The target is endopeptidase La from Actinomycetes.

Target sequence: MHIHFPAGAVPKDGPSAGVTMTTALASLLSGRQVRTDVAMTGEVSLTGRVLPIGGVKQKLLAAHRAGITTVVIPKRNEPDLDDVPAEILEKLEIHPVTDVRQVLEIALSSADVPVTAAA

Starting binder sequence: SLDDFIDAILSVLKLKYMPAPLKEALKVIDKLDKAFSEFYPEEPPDNVFKPVEENDKYILYRRIIGKGRVVVNIKLVKDGGRYLADFDVYRPQ

Predicted complex (target, then binder):
């Protein structure tokens, strides 16, 4: 796995990083795996706040079709759930979040850290 | 902690966009060193970011963590007396 953040590159929508990319980086650097039963969406500001995105309905429908049962979304996108069929919402564990740390608490496995045997 | 780890990562990402004097850039590297040492306490205490290359364009710092499983490169790119971070992380296989 290889993750590169080139110097001086400013995204067209301002300085931020995707929640998925940030989670992948945290996984790689911490040695903890990303849970495969979790989908996530959102943008992360330079202060760690989770910012709203477009297309939440489509992303939830895609997660459901993929058999994913846990989904992390920006708190400010919570009203967009009104557009999602109730039968699909009932099958999803949806976590509205405001901070990237909440995303990582849900998405990173704590069980895969090897326990070093005592010498 | 995970909180300290995230704070360090966000500080490096901020340096990607906002150039800083060398002293400030080195403080960001030191913050990441402390966070890695917390996550990998079994590593030798002198396993820290070390300068491995320097020229008129950049200073390349490298640390290898997780018993040689992750290579972390922070290239401090010179920008008119200030520095931006070029951040590159990979697993060698």
């Amino acid at each position: 796995m290889h993750i590169h953040f080139p110097a001086g590159a400013v995204p067209k929508d301002g300085p931020s990083a995707g929640v998925t990319m940030t989670t992948a980086l945290a996984s790689l650097l911490s040695g903890r795996q990303v849970r495969t039963d979790v989908a996530m969406t959102g943008e992360v500001s330079l202060t760690g706040r989770v910012l709203p995105i477009g297309g939440v309905k489509q992303k939830l429908l895609a997660a459901h079709r993929a058999g994913i049962t846990t989904v992390v979304i920006p708190k400010r996108n919570e009203p967009d759930l009104d557009d999602v069929p109730a039968e699909i919402l009932e099958k999803l564990e949806i976590h509205p979040v405001t901070d990237v740390r909440q995303v990582l608490e849900i998405a990173l496995s704590s069980a895969d850290v090897p326990v070093t045997a005592a010498a | 902690s995970l909180d300290d780890f995230i704070d360090a990562i966000l500080s490096v990402l901020k340096l990607k966009y906002m150039p800083a004097p060398l002293k400030e850039a080195l403080k960001v590297i030191d913050k990441l060193d402390k966070a890695f040492s917390e996550f990998y306490p079994e590593e030798p205490p002198d396993n820290v970011f070390k300068p491995v290359e320097e020229n008129d364009k950049y200073i390349l710092y490298r640390r290898i963590i997780g018993k040689g499983r992750v290579v972390v490169n922070i290239k401090l790119v010179k920008d008119g007396g200030r520095y931006l971070a070029d951040f590159d992380v990979y697993r060698p296989q």

Every structure and every change in binding described here is a computed prediction, not a measurement.

## Candidate 1

Binder Asp88, in strand 4, is mutated to Ile, trading a negative charge for a branched hydrocarbon. The starting design, our first incumbent, cannot be placed reliably on the target, so its contacts are unknown. Predicted affinity stays about the same. The variant's placement is also uncertain, and the mutation is dropped.

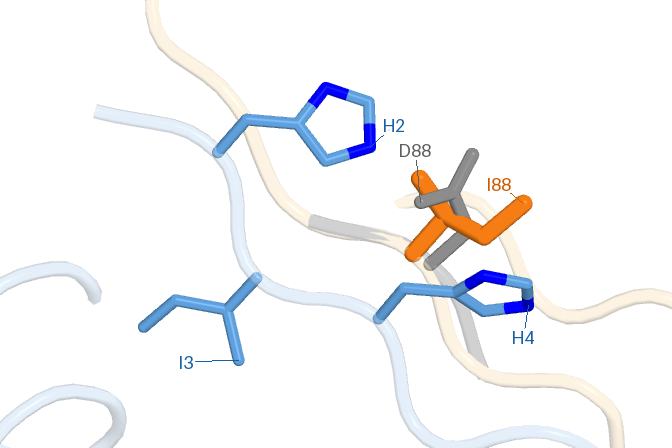
Binder Asp88 to Ile, with the old side chain in gray, the new one in orange and target His2, Ile3 and His4 in blue. Each close-up shows one of several predicted models, with close polar atoms joined by dashes; a bond that most other predictions lack is treated as absent in the text.

## Candidate 2

Three binder mutations come together: Tyr17 to Leu in helix 1, Tyr40 to Phe in a loop and Asp86 to Leu in strand 4. Each removes a polar group whose partners are unknown. Computed affinity is lower than the incumbent's, so none is kept. Without a dependable complex, the loss has no structural explanation.

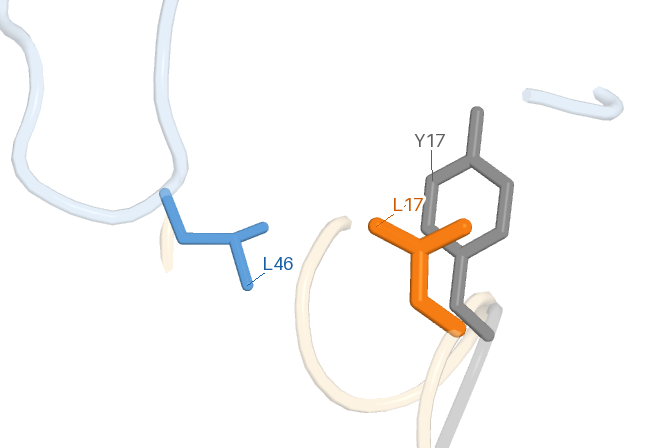
Binder Tyr17 to Leu near target Leu46, with the old binder laid onto the new pose.

## Candidate 3

Binder Asp88 to Tyr puts an aromatic ring on strand 4. The variant shows essentially unchanged predicted binding and is set aside. Like Ile at this position, Tyr leaves the binding mode unresolved.

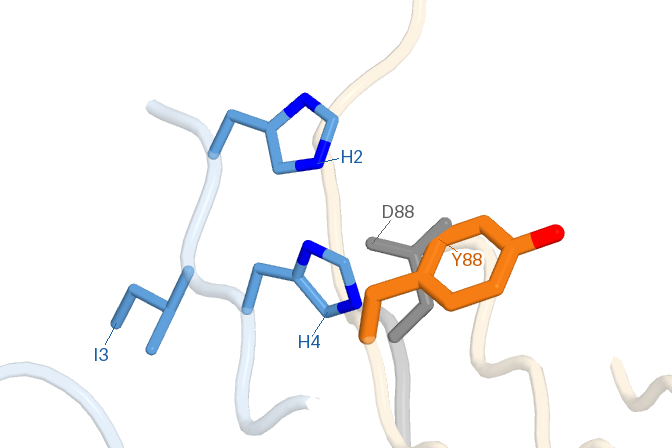
Binder Asp88 to Tyr beside target His2, Ile3 and His4.

## Candidate 4

Binder Val77 to Leu lengthens a hydrophobic side chain in strand 3. Modelled affinity holds near the incumbent's level. There are still no trustworthy contacts to interpret, and Val77 stays.

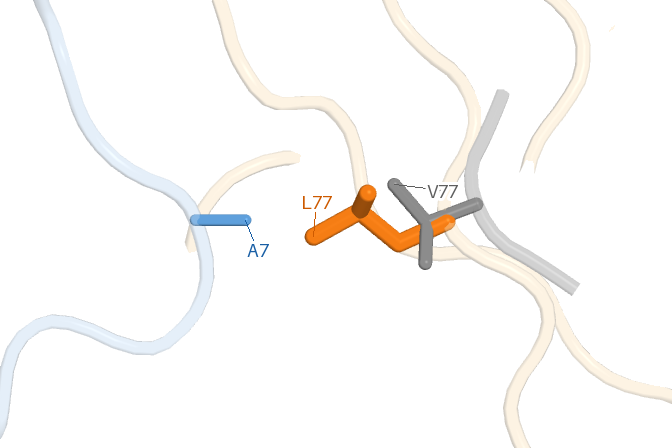
Binder Val77 to Leu near target Ala7.

## Candidate 5

This candidate combines binder Phe5 to Tyr and Lys14 to Met in helix 1 with Arg91 to Phe in a loop, adding a hydroxyl and removing two positive charges. Predicted affinity is lower, and the set is discarded. The geometry is too uncertain to say why.

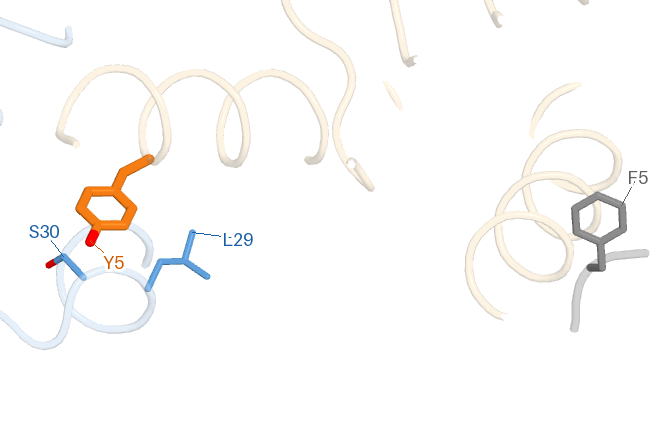
Binder Phe5 to Tyr near target Leu29 and Ser30, with the old binder laid onto the new pose.

## Candidate 6

Binder Asp7 to Gly and Lys14 to Met in helix 1 accompany Asp86 to Thr in strand 4. The variant shows reduced computed binding, so the incumbent stands. Glycine can destabilize a helix, but with combined mutations and no reliable complex, that is only a possible cause.

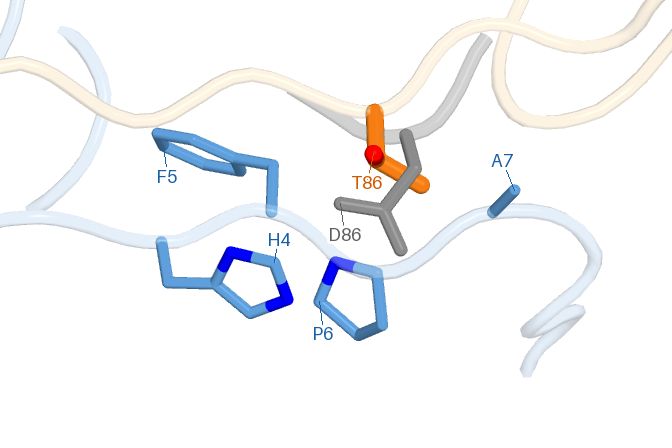
Binder Asp86 to Thr beside target His4, Phe5, Pro6 and Ala7.

## Candidate 7

Binder Lys16 to Val replaces a long, charged side chain in helix 1 with a compact nonpolar one. Predicted affinity improves greatly, and this becomes the incumbent.

The complex is now well defined. Val16 rests against target Phe5, and its backbone hydrogen-bonds to that of target Gly8. A hydrocarbon probably suits this aromatic neighbor better than lysine, whose charge is costly to shield from water.

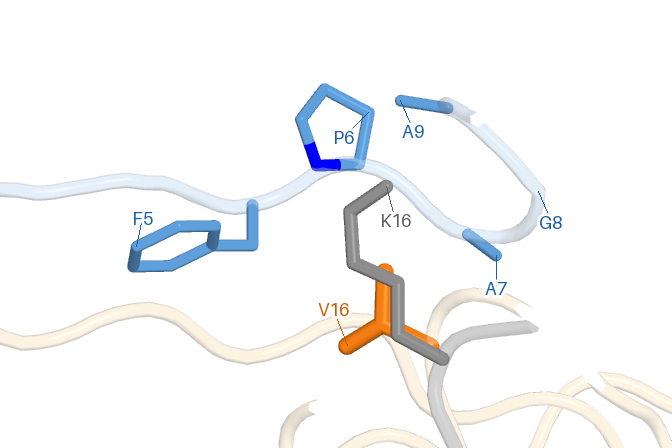
Binder Lys16 to Val with target Phe5 through Ala9.

## Candidate 8

The binder takes Leu13 to Gln, Asp86 to Glu and Arg91 to His. In the incumbent, Leu13 of helix 1 touches target Phe5, while Asp86 hydrogen-bonds to target His4 and lies against His4 and Ala7. Binder Arg91 meets target Leu28 and shares a backbone hydrogen bond with target Met1.

Computed affinity is far lower, and the candidate is rejected. The binder no longer has a clear placement. Polar Gln may suit the target's Phe5 poorly, though any of the mutations could be responsible.

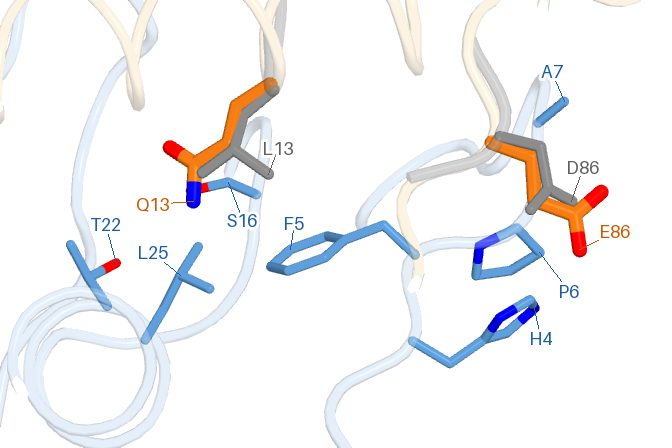
Binder Asp86 to Glu and Leu13 to Gln among target residues including His4, Phe5, Ala7 and Leu25.

## Candidate 9

Binder Phe87 to Met alters a strand 4 residue that contacts target Phe5 and Leu25 and pairs with the backbone of that Phe5. The variant shows about the same predicted binding, so Phe87 stays.

Met keeps the backbone bond and the Leu25 contact but loses the packing against target Phe5. Elsewhere, binder Asp3 gains a salt bridge to target Arg101, which may offset the loss.

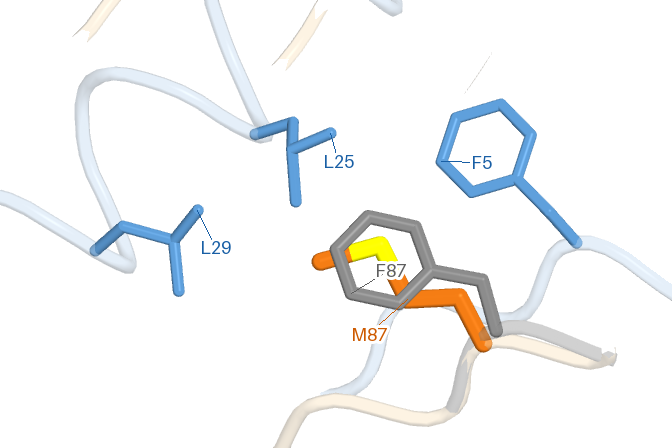
Binder Phe87 to Met with target Phe5, Leu25 and Leu29.

## Candidate 10

Binder Val89 to Leu enlarges a strand 4 side chain nestled among target Leu25, Leu28 and Leu29, where the backbone pairs with target Ile3. Modelled affinity diminishes, and Val89 is retained.

Leu preserves the pairing but loses target Leu28. Binder Tyr17, Phe39 and Tyr40 also lose interactions with target Pro11, Arg32 and Ser30, respectively. The longer side chain may nudge the binder out of position, a cost that a new salt bridge from binder Asp3 to target Arg101 apparently cannot repay.

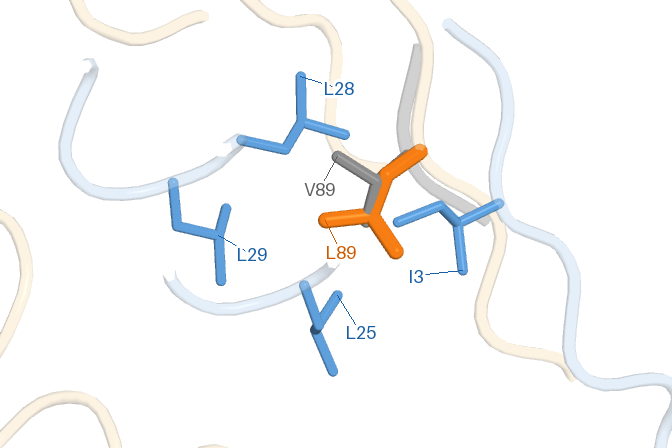
Binder Val89 to Leu with target Ile3, Leu25, Leu28 and Leu29.

## Candidate 11

Binder Asp86 to Met removes the carboxylate from a residue that hydrogen-bonds to target His4 and touches Ala7. Predicted affinity is far lower, so Asp86 stays.

Met lies against target Pro6 and Ala7 and gives up His4. Binder Asp88 switches from packing against that histidine to hydrogen-bonding with it, and binder Phe39 loses target Arg32. Nonpolar contact seems a poor substitute for aspartate's polar bond.

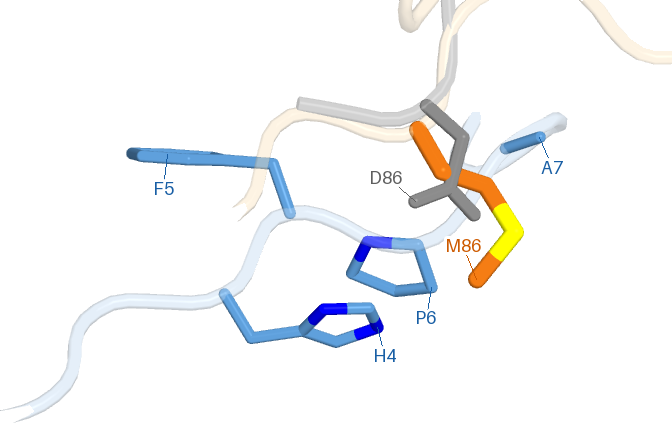
Binder Asp86 to Met beside target His4, Phe5, Pro6 and Ala7.

## Candidate 12

Binder Val89 to Tyr brings a large ring to the site bordered by target Leu25, Leu28 and Leu29. The variant shows sharply reduced computed binding and is dropped. No dependable binding mode remains. Together with the Leu result, this suggests that the site has little room beyond valine.

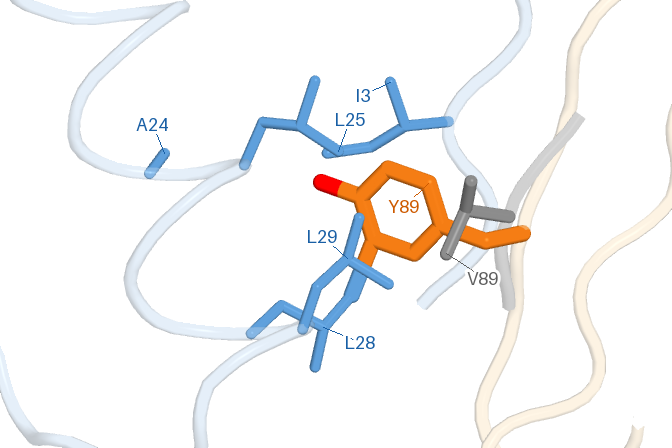
Binder Val89 to Tyr with target Ile3, Ala24, Leu25, Leu28 and Leu29.

## Candidate 13

Binder Ile6 to Ala trims a helix 1 side chain that presses against target Val100, Arg101 and Leu104. Predicted affinity improves, and Ala6 joins the incumbent.

Ala only grazes those residues, while binder Leu10 now reaches target Gly48. The smaller side chain may let the helix settle more comfortably, and alanine's strong helical preference could also help.

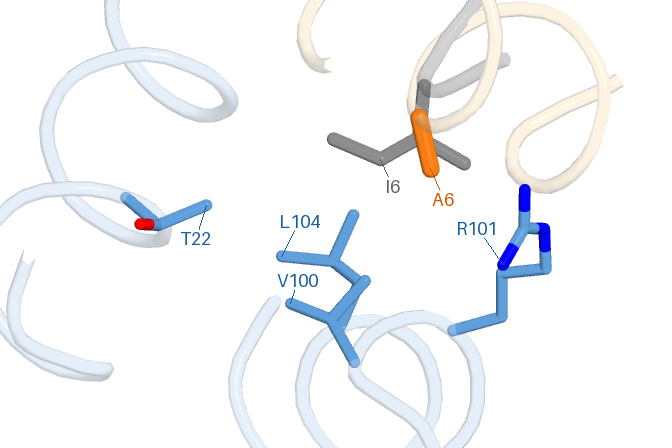
Binder Ile6 to Ala with target Thr22, Val100, Arg101 and Leu104.

## Candidate 14

Binder Asp86 to Gly deletes the side chain that engages target His4 and Ala7. Modelled affinity is lower, and the incumbent stands.

Gly just brushes target Phe5, Pro6 and Ala7, and binder Asp88 again takes up a hydrogen bond to target His4. Since both Gly and Met fall short, the likely shared cause is the lost bond from position 86.

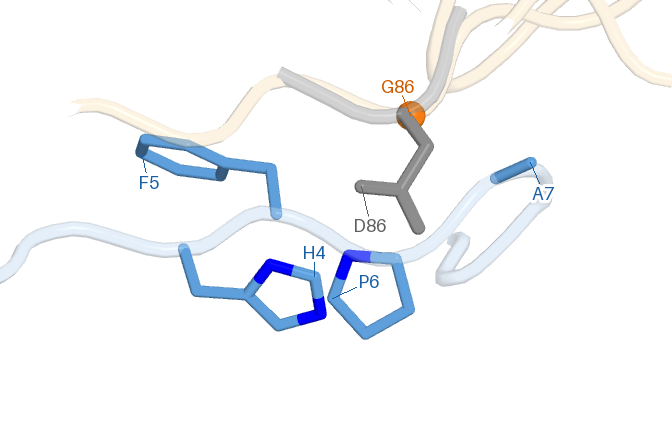
Binder Asp86 to Gly beside target His4, Phe5, Pro6 and Ala7.

## Candidate 15

Binder Tyr17 to Phe removes a hydroxyl in helix 1. The tyrosine contacts target Ala9, Val10, Pro11 and Leu46 and hydrogen-bonds to the backbone of target Ser16. The variant shows little change in predicted binding and is not adopted.

Phe loses that bond and exchanges target Val10 for Pro15, keeping the other contacts. The ring therefore appears to matter more than its hydroxyl.

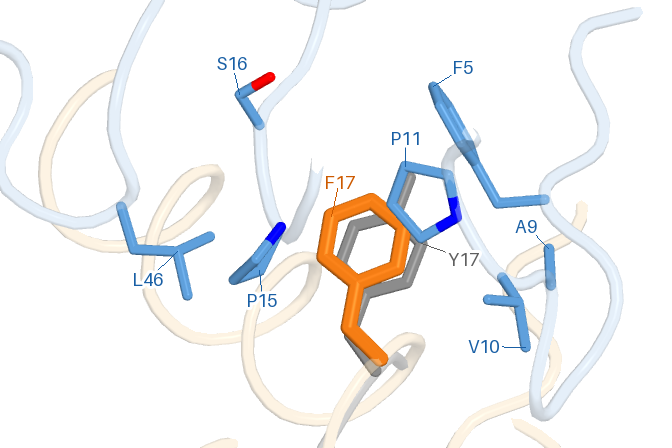
Binder Tyr17 to Phe among target residues including Ala9, Val10, Pro11, Pro15, Ser16 and Leu46.

## Candidate 16

Binder Leu13 to Ile, Asp86 to Asn and Arg91 to Leu change residues whose side-chain partners include target Phe5, His4 and Leu28, respectively. Computed affinity falls steeply, and none is carried forward.

Ile13 and Leu91 keep their predecessors' contacts, but Asn86 only skims target His4 through Ala7, and the His4 hydrogen bond passes to binder Asp88. The earlier single mutations make position 86 the leading suspect, although this candidate does not isolate it.

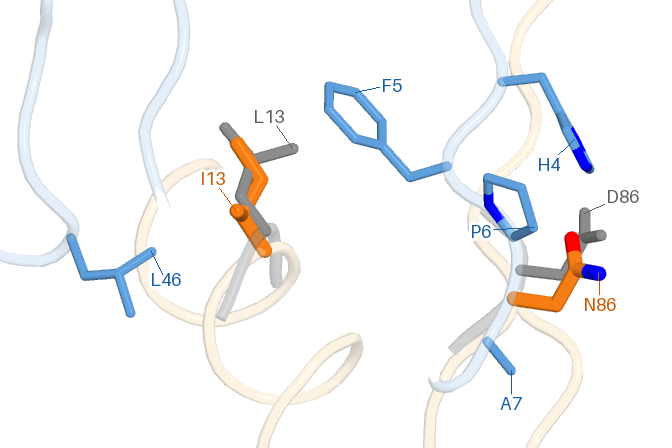
Binder Asp86 to Asn and Leu13 to Ile with target His4 through Ala7 and Leu46.

## Candidate 17

Binder Phe36 to Leu shrinks a helix 2 side chain that leans on target Leu29. Predicted affinity is higher, making this the incumbent.

Leu keeps that contact, and binder Val72 now touches Leu29 too. Binder Tyr40 gains a hydrogen bond to the backbone of target Gly31 and binder Leu2 meets target Glu105, while binder Ile9 loses target Leu25. Removing bulk plausibly lets neighboring residues close around the end of the target helix.

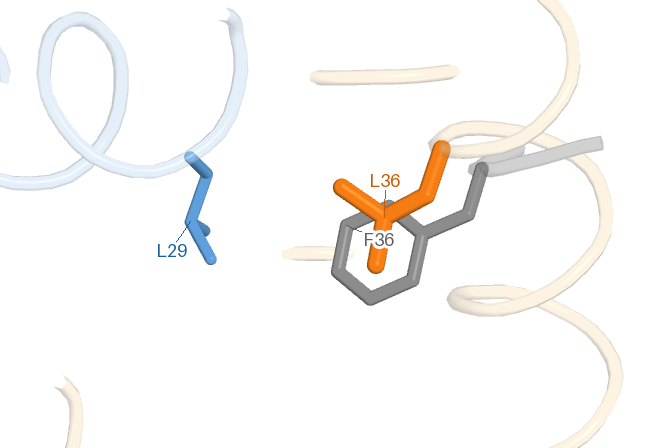
Binder Phe36 to Leu beside target Leu29.

## Candidate 18

Binder Leu36 to Trp places a double ring at the same contact with target Leu29. The variant shows greatly reduced modelled binding, so Leu36 stays.

Trp still touches Leu29 and even hydrogen-bonds to its backbone, but binder Leu2 loses target Glu105. The predictions order this position Leu, then Phe, then Trp, which suggests that crowding outweighs the added bond.

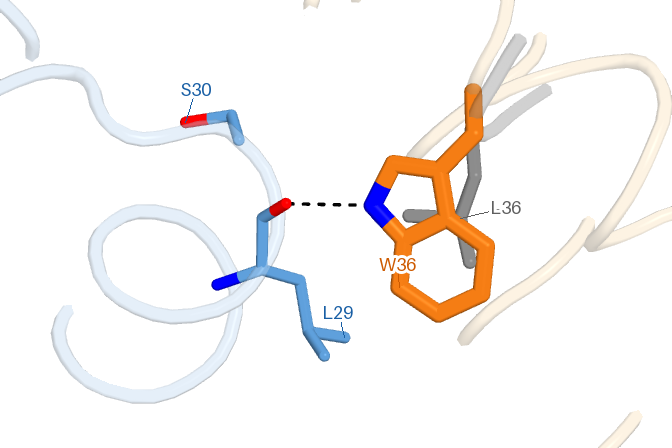
Binder Leu36 to Trp beside target Leu29 and Ser30.

## Candidate 19

The binder receives Phe5 to Leu and Val16 to Ile in helix 1, plus Val77 to Ile in strand 3. Binder Phe5 contacts target Ala26, Leu29 and Ser30; Val16 engages the target's own Phe5 and Gly8; and Val77 touches target Ala7. Predicted affinity improves, and all three are kept.

The new residues preserve those contacts, and Ile16 also reaches target Ala7. Binder Ile9 regains target Leu25, and binder Leu2 moves from target Glu105 to Leu108. Binder Ala6 loses contact with target Arg101, and binder Asp86 loses a hydrogen bond to the backbone of target Ala7. A better hydrophobic fit is a reasonable inference, but no single mutation can be credited.

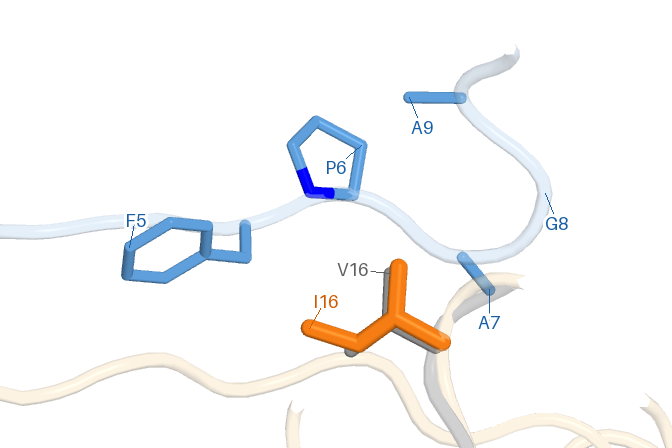
Binder Val16 to Ile with target Phe5 through Ala9.

## The resulting design

Candidate 19 is the best overall, with a confidently modelled interface and far better predicted binding than the start. It carries Phe5 to Leu, Ile6 to Ala, Lys16 to Ile (by way of Val), Phe36 to Leu and Val77 to Ile.

Final binder sequence: SLDDLADAILSVLKLIYMPAPLKEALKVIDKLDKALSEFYPEEPPDNVFKPVEENDKYILYRRIIGKGRVVVNIKLIKDGGRYLADFDVYRPQ

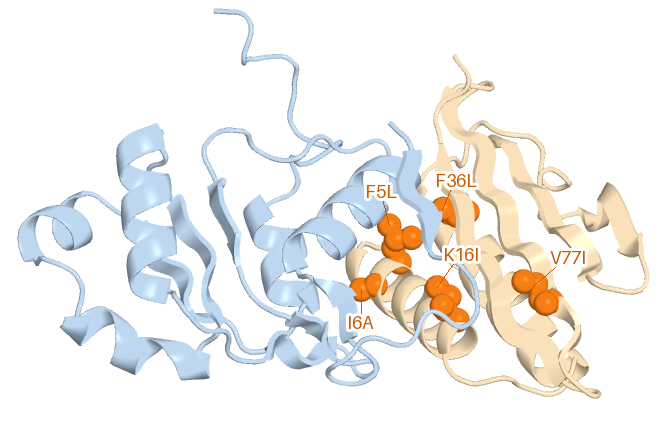
The final complex, with the target in pale blue, the binder in pale orange and side chains that differ from the start as orange spheres.

## What this target wants

The predictions favor a binder that pairs its backbone with the target's first residues, through binder Phe87, Val89 and Arg91 opposite target Phe5, Ile3 and Met1. Alongside this pairing, they favor Asp at binder position 86 to hydrogen-bond with target His4; every candidate replacing it fares worse. At binder position 16, beside target Phe5, they favor a branched hydrophobic residue over lysine, the source of the largest predicted gain.

Around target Leu25, Leu28 and Leu29, moderately sized nonpolar side chains do best: Val at binder position 89 and Leu at 36. Small Ala is preferred to Ile at binder position 6, facing the target helix that bears Arg101. There is more latitude at binder position 17, where Tyr or Phe suits the target's proline-containing loop, and at 87, which tolerates Met.

The predictions argue against returning Lys to binder position 16, giving up Asp86, or adding bulk at 6, 36 or 89, even when the larger residue offers an extra contact.